Student: The target is cytochrome c oxidase from Phaseoleae, possibly just one domain: MLVELFVFLNKARDAFYACLKKESDKNPTEIASVGLLYPLECKQCRNEYVKQCRSSWVKHFDRQYCQNKRVQTLLDDKGSTRGPSNIKPNT

The starting design is a 92-residue minibinder: DAERIAFLESQIRRLERLARMVREGGDMDEILRELLRVGAESEEPMRNAARFFYREAMEQRGNPAAHAELAMDGIELMMLMAMYEVKQLRNN

Structure prediction before any mutation:
């Protein structure tokens, strides 16, 4: 059923973004979408996620992650004009 | 909760109507405005999806196939979000 496939998609998506939080200290060499970069350690779960998800939905979720990360960085970093981050700013 | 399920089911019916309108060549401006309205009446995940797909579809106004495809992508994601929550509420 379509909802069961959406459950699987959600699990694959959440695993990828959890990997980004877990591996935030690694060098983000891989290119996702909307300026998002990720470390090679997360490539396998990225591949599983995008295999299950149409590209416009992936772009939406990547953008949401980047916006949430940017907000979190601003809340954590008072007085800095540009903080170090593993997320590229979206322009 | 029975009230939350009823609300989500009404949102699903609205989204199903919008999907039919896209498929039948309806007024895309009206479809996209209603998509935003469904999102505005909803929780943050559906609201954010409505805003994103509205913007993406509007950027493709000059390409009718891409314009309709992006509107449909947003409609379908929002329907699945609502259907997923209904299923979770009924299984608990």
């Amino acid at each position: 059923m379509l909802v069961e496939l959406f459950v699987f998609l959600n699990k694959a998506r959440d695993a990828f973004y959890a990997c980004l939080k877990k591996e935030s200290d690694k060098n983000p060499t891989e290119i996702a979408s909307v300026g998002l970069l990720y470390p090679l350690e997360c490539k396998q779960c990225r591949n599983e996620y995008v295999k299950q998800c149409r590209s416009s939905w992936v772009k939406h979720f990547d953008r949401q992650y980047c916006q949430n990360k940017r907000v979190q960085t601003l809340l954590d970093d008072k007085g800095s004009t540009r903080g170090p981050s593993n997320i590229k700013p979206n322009t | 909760d029975a009230e939350r399920i009823a609300f989500l089911e009404s949102q699903i019916r609205r989204l199903e109507r919008l999907a039919r309108m896209v498929r039948e060549g309806g007024d895309m401006d009206e479809i996209l405005r209603e998509l935003l309205r469904v999102g505005a009446e909803s929780e943050e995940p559906m609201r954010n999806a409505a805003r994103f797909f509205y913007r993406e579809a509007m950027e493709q106004r000059g390409n009718p196939a891409a314009h309709a495809e992006l509107a449909m992508d947003g409609i379908e994601l929002m329907m699945l979000m609502a259907m997923y929550e209904v299923k979770q509420l009924r299984n608990n």

How does it sit?

Tutor: Its third helix lays Phe52 and Phe53 around target His60. Its fourth sets Leu77, Leu80 and Tyr84 along a hydrophobic patch that includes target Val3, Phe6 and Trp57, while binder Asp73 and Glu76 form salt bridges with target Arg54. All structures and binding outcomes here are computed, not measured.

Student: Binder Phe53 touches target Ser56, Trp57 and His60; binder Arg55 lies near target Arg63; binder Leu77 meets target Phe6, Trp57 and Phe61. How does Phe53→Ser/Arg55→Met/Leu77→Asp affect affinity?

Tutor: Predicted affinity decreases sharply, and no reliable pose emerges. Losing a ring and pushing a charge among aromatics probably outweigh any relief of arginine repulsion.

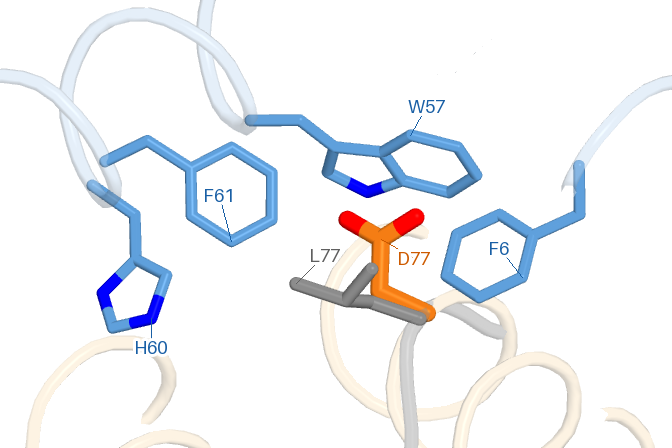
Leu77→Asp is overlaid on the earlier pose, old side chain gray and new orange, with target Phe6, Trp57, His60 and Phe61 blue. Here and below, any dashes link polar atoms that lie close in one sampled model; the description keeps to bonds found in a majority of the models.

Student: Binder Asn48 hydrogen-bonds to target Gln64. Does binding rise with Asn48→Tyr/Leu77→Ala?

Tutor: No, it is predicted to fall steeply, with no settled placement. Alanine may underfill the aromatic patch, though tyrosine could also contribute.

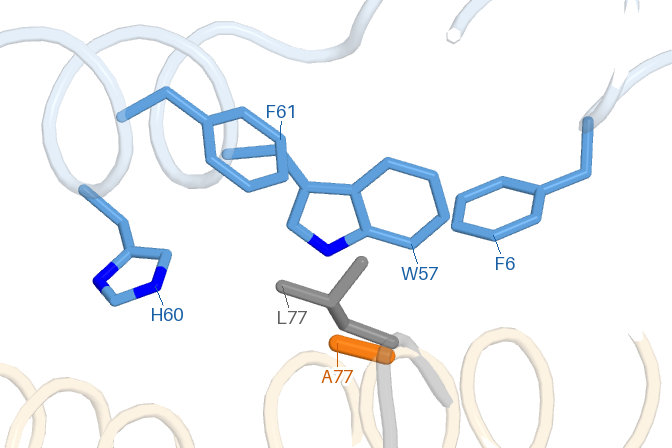
Leu77→Ala is overlaid on the earlier pose beside target Phe6, Trp57 and Phe61.

Student: Binder Tyr84 covers target Val3, Phe6 and Val7. Tighter or looser after Phe53→Met/Leu77→Ala/Tyr84→Val?

Tutor: Much looser in the prediction, and the docking is uncertain. Shrinking three side chains together likely removes too much packing.

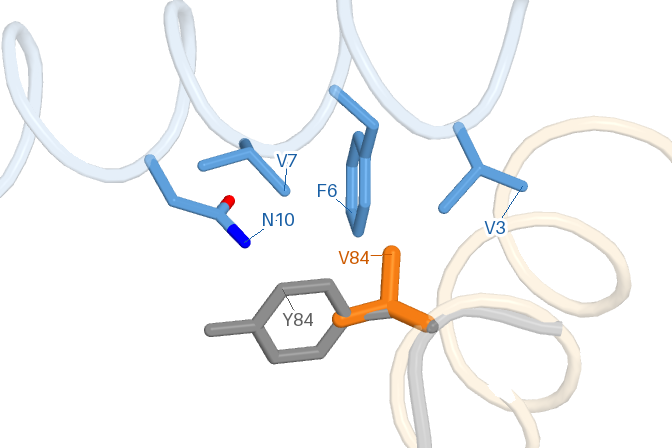
Tyr84→Val is overlaid on the earlier pose near target Val3, Phe6 and Val7.

Student: Binder Leu80 contacts target Leu2, Phe6 and Trp57, and binder Lys87 target Val3 and Glu4; binder Glu3 has no steady partner. Does Glu3→Pro/Leu80→Ala/Lys87→Ala compromise binding?

Tutor: No, modelled binding is about the same, and the starting design remains the baseline. Ala80 still meets target Leu2 and Phe6, while Ala87 grazes target Val3. The leucine's bulk and the salt bridge to Glu4 look dispensable.

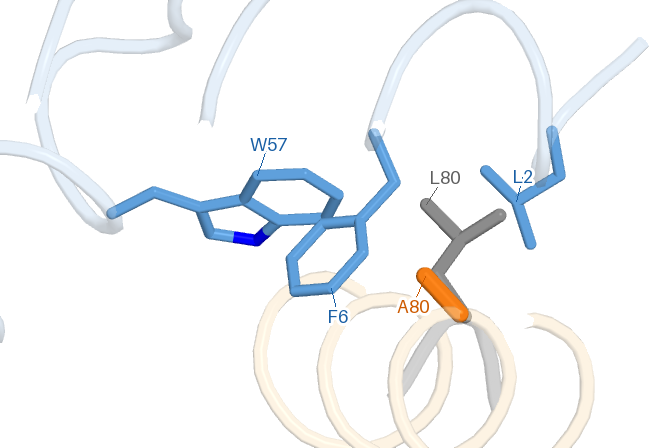
Leu80→Ala appears with target Leu2, Phe6 and Trp57.

Student: Binder Ala49 grazes target His60, and binder Phe52 rests on target Lys59, His60 and Arg63. Besides its salt bridge, Asp73 hydrogen-bonds to target Ser56 and the Trp57 backbone. What does Ala49→Val/Phe52→Tyr/Asp73→Asn do to affinity?

Tutor: It greatly lowers predicted affinity, leaving no dependable pose. Crowding near His60 or the lost charge could be responsible.

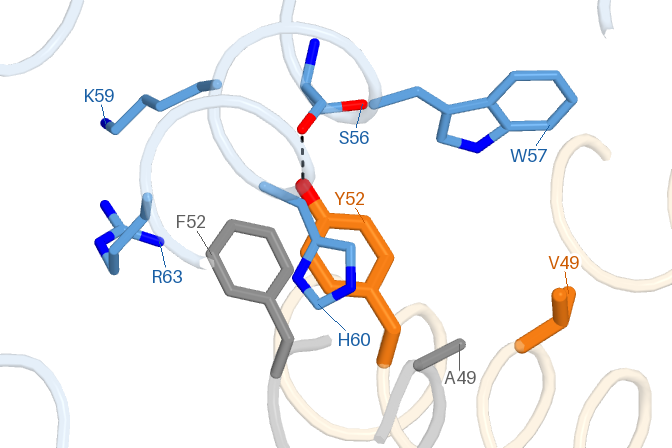
Phe52→Tyr/Ala49→Val appears with target Lys59, His60 and Arg63.

Student: What is the effect of Asn48→Phe/Leu80→Gly, replacing partners of target Gln64 and the hydrophobic patch?

Tutor: Computed affinity decreases greatly. Phe48 meets target His60 instead, Gly80 only skims target Leu2 and Phe6, and binder Lys87 loses its salt bridge. Glycine may sacrifice packing and helix stability that alanine preserves.

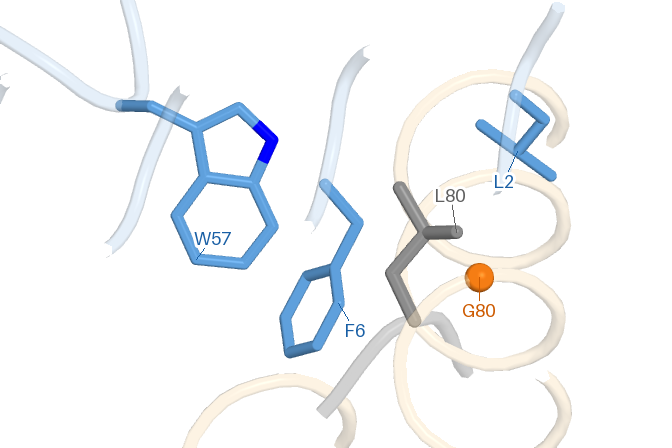
Leu80→Gly is shown against target Leu2, Phe6 and Trp57.

Student: Binder Met79 has no lasting contact, unlike Leu80 and Tyr84 on target Phe6. Does binding rise after Met79→Leu/Leu80→Ala/Tyr84→Leu?

Tutor: Yes, predicted binding rises, and this variant becomes the baseline. Leu79 brushes target Leu2, Ala80 meets target Leu2 and Phe6, and Leu84 keeps the tyrosine's partners. Binder Asp73 and Leu77 gain packing against target Arg54 and His60, respectively. Smaller side chains perhaps let the helix settle closer.

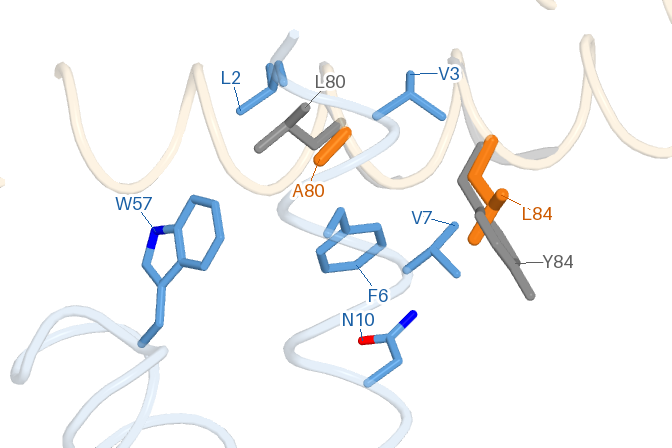
Tyr84→Leu/Leu80→Ala appears with target Leu2, Val3, Phe6 and Val7.

Student: Tighter or looser after Asn48→Asp/Leu77→Phe/Ala80→Gly, at positions touching target Gln64, the aromatics and Leu2?

Tutor: Far looser than the new baseline, as modelled. Asp48 forms a salt bridge with target Arg63 and Phe77 keeps the leucine's partners, but Gly80 hardly reaches the target. Glycine's flexibility and phenylalanine's bulk are both suspects.

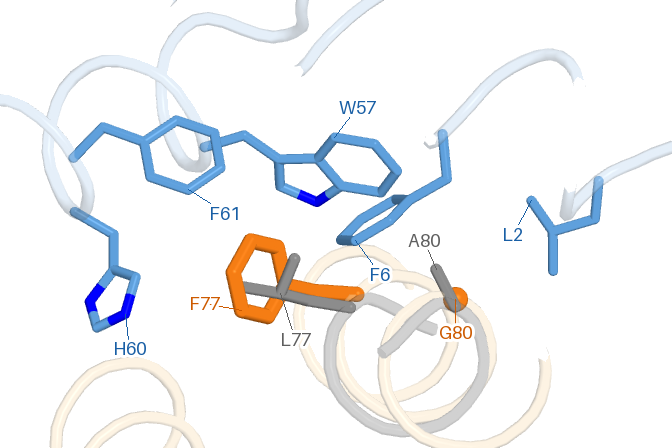
Leu77→Phe/Ala80→Gly appears with target Leu2, Phe6, Trp57 and Phe61.

Student: Binder Phe53 lies against target Ser56, Trp57 and His60; binder Ala65 has no regular contact. Does Phe53→His/Ala65→Glu compromise binding?

Tutor: Yes, it is expected to. His53 hydrogen-bonds to Ser56 but gives up the packing, and binder Asn48 loses target Gln64. This site seems to prefer a nonpolar ring.

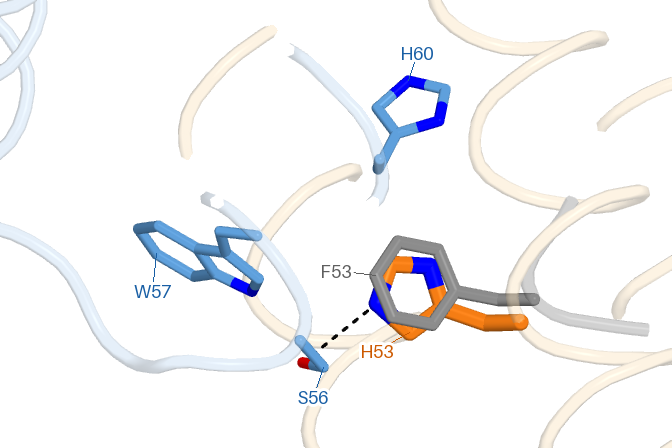
Phe53→His is shown beside target Ser56, Trp57 and His60.

Student: Binder Met81 touches target Phe6, while Phe52 and Asp73 still hold target His60 and Arg54. What does Phe52→Thr/Asp73→Tyr/Met81→Trp do to affinity?

Tutor: It lowers computed affinity severely, with no trustworthy pose. Disrupting the aspartate's polar network is one plausible cause among three drastic replacements.

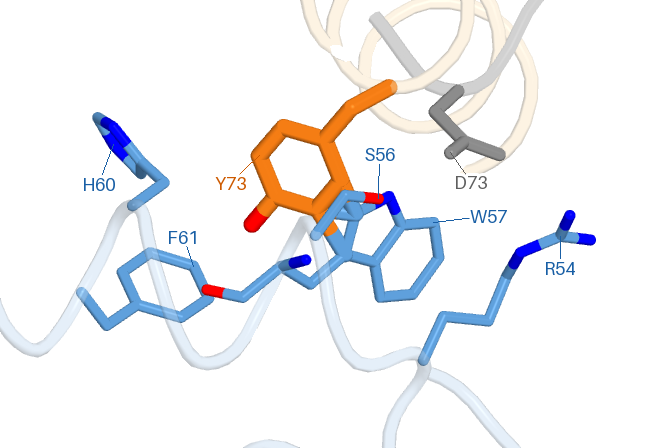
Asp73→Tyr appears with target Arg54, Ser56 and Trp57.

Student: Binder Ala2 lacks a steady partner, and Leu77 sits among the target's aromatics. How does Ala2→Glu/Leu77→Phe affect affinity?

Tutor: Predicted affinity decreases. Glu2 finds no lasting contact and Phe77 keeps the same neighbours, yet binder Asn48 parts from target Gln64. The larger ring may shift the binder.

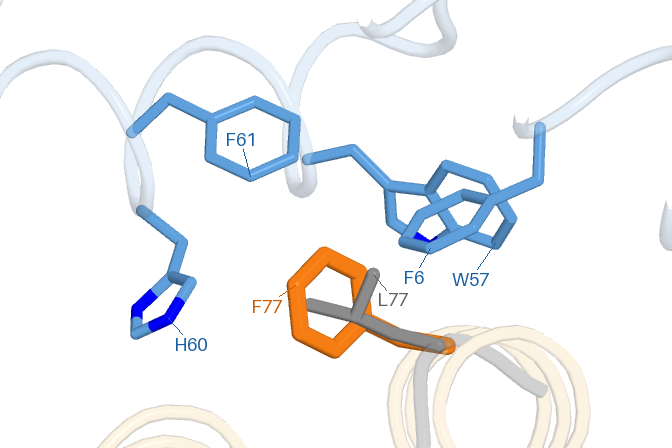
Leu77→Phe is shown among target Phe6, Trp57, His60 and Phe61.

Student: Binder Leu77 and Leu84 share target Phe6. Does binding rise with Leu77→Ile/Leu84→Trp?

Tutor: No, modelled binding falls a long way. Ile77 loses target Phe6 and His60, and Trp84 loses target Val3 and Val7. Shape apparently matters as well as hydrophobicity.

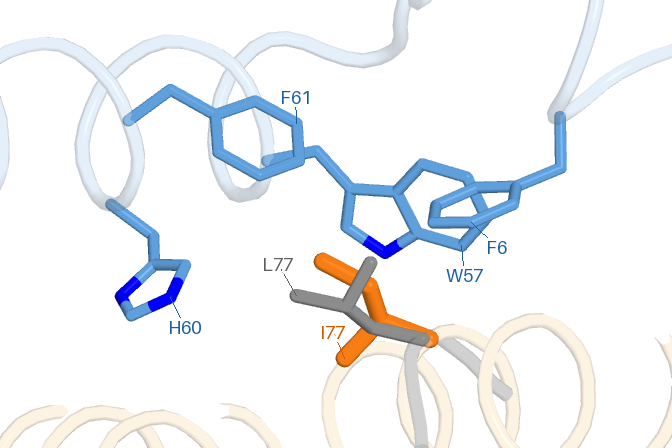
Leu77→Ile appears with target Phe6, Trp57, His60 and Phe61.

Student: Tighter or looser after Phe52→Thr/Asp73→Arg, replacing the ring on target His60 and the acid on target Arg54?

Tutor: Much looser by prediction, without a convincing placement. Arginine probably repels Arg54, and threonine would cover less surface than the ring.

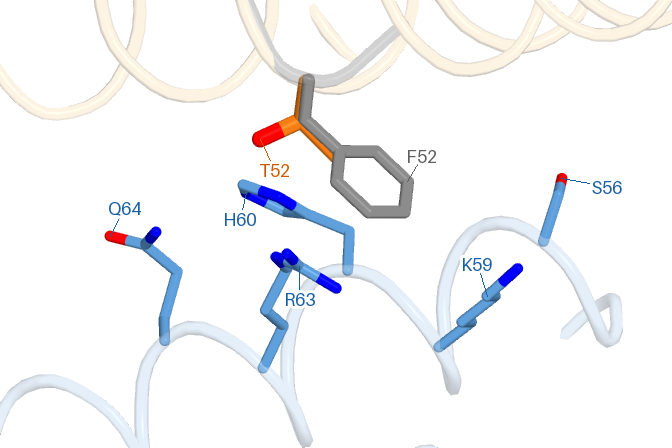
Phe52→Thr is overlaid on the earlier pose near target Lys59, His60 and Arg63.

Student: Does Ala49→Lys/Phe52→Arg, at two positions touching target His60, compromise binding?

Tutor: Yes, predicted binding suffers heavily, and the pose is unresolved. The new positive charges are likely unwelcome near target Lys59 and Arg63.

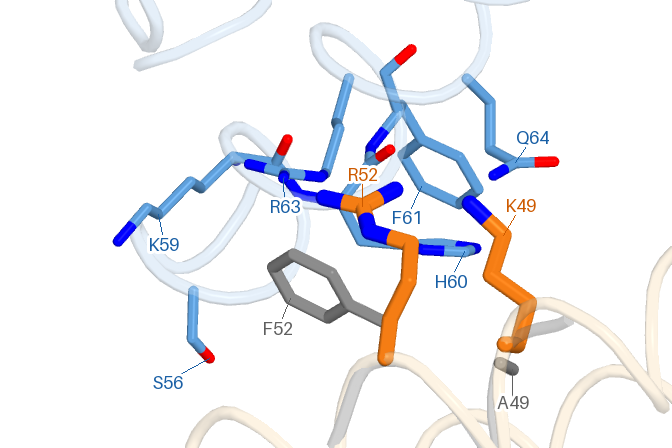
Phe52→Arg/Ala49→Lys is overlaid on the earlier pose beside target Lys59, His60 and Arg63.

Student: What does Leu77→Met/Leu84→His, replacing both leucines on target Phe6, do to affinity?

Tutor: It lowers expected affinity. Met77 loses Phe6, while His84 keeps target Val3, Phe6 and Val7 but may be too polar for them.

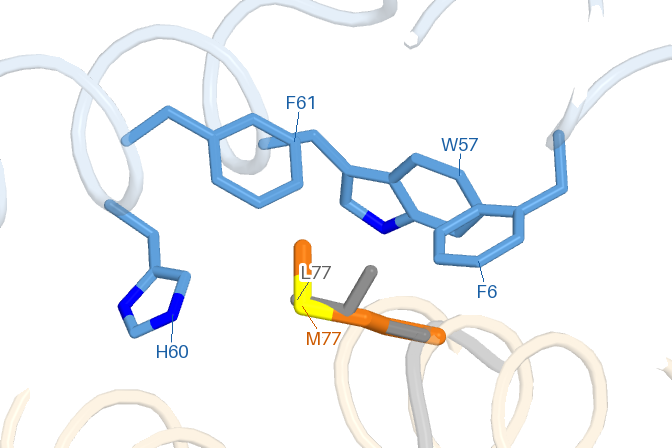
Leu77→Met is shown with target Phe6, Trp57, His60 and Phe61.

Student: Binder Met83 rests on target Val3, which Lys87 only brushes in this baseline. What is the effect of Met83→Glu/Lys87→Ala?

Tutor: Predicted affinity increases, and both replacements are kept. Ala87 sits against Val3 and Glu83 skims target Met1 and Val3, while binder Ala80 and Leu84 lose target Leu2 and Val7, respectively. These contacts don't readily explain the gain.

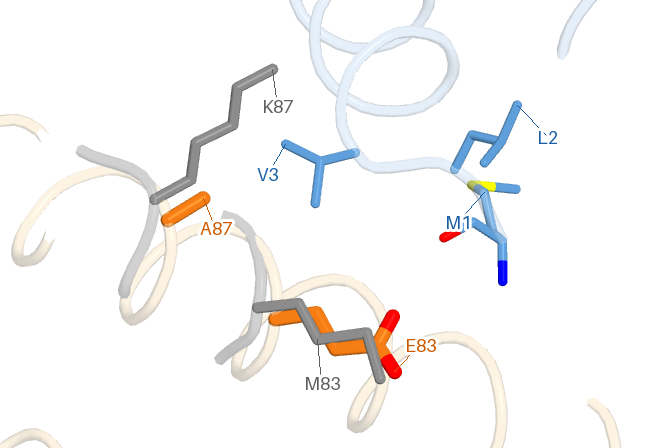
Met83→Glu/Lys87→Ala appears with target Met1, Leu2 and Val3.

Student: Which design is best overall?

Tutor: The one carrying Met79→Leu/Leu80→Ala/Met83→Glu/Tyr84→Leu/Lys87→Ala, predicted to bind far better than the start, with a confidently modelled interface: DAERIAFLESQIRRLERLARMVREGGDMDEILRELLRVGAESEEPMRNAARFFYREAMEQRGNPAAHAELAMDGIELMLAMAELEVAQLRNN

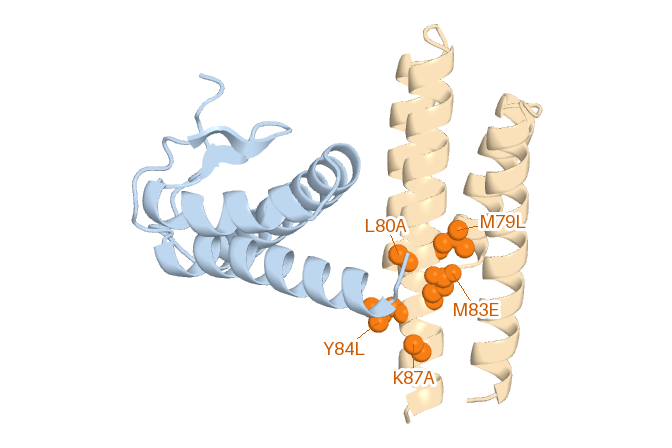
The final complex shows the target pale blue, the binder pale orange and the side chains differing from the start as orange spheres.

Student: So what does this target want from a binder?

Tutor: The predictions favor leucine at binder position 77 among target Phe6, Trp57 and Phe61, phenylalanines at 52 and 53 around target His60, Asp73 beside target Arg54 and Ser56, and Asn48 facing target Gln64. Farther along the fourth helix they favor trimmer side chains: alanine at 80 and 87, and leucine at 84.

They disfavor glycine at 80, positive charge at 49 and 52, losing the acid at 73, and every alternative tried at 77, even hydrophobic ones. Because the replacements always come in groups, each single-position preference remains an inference.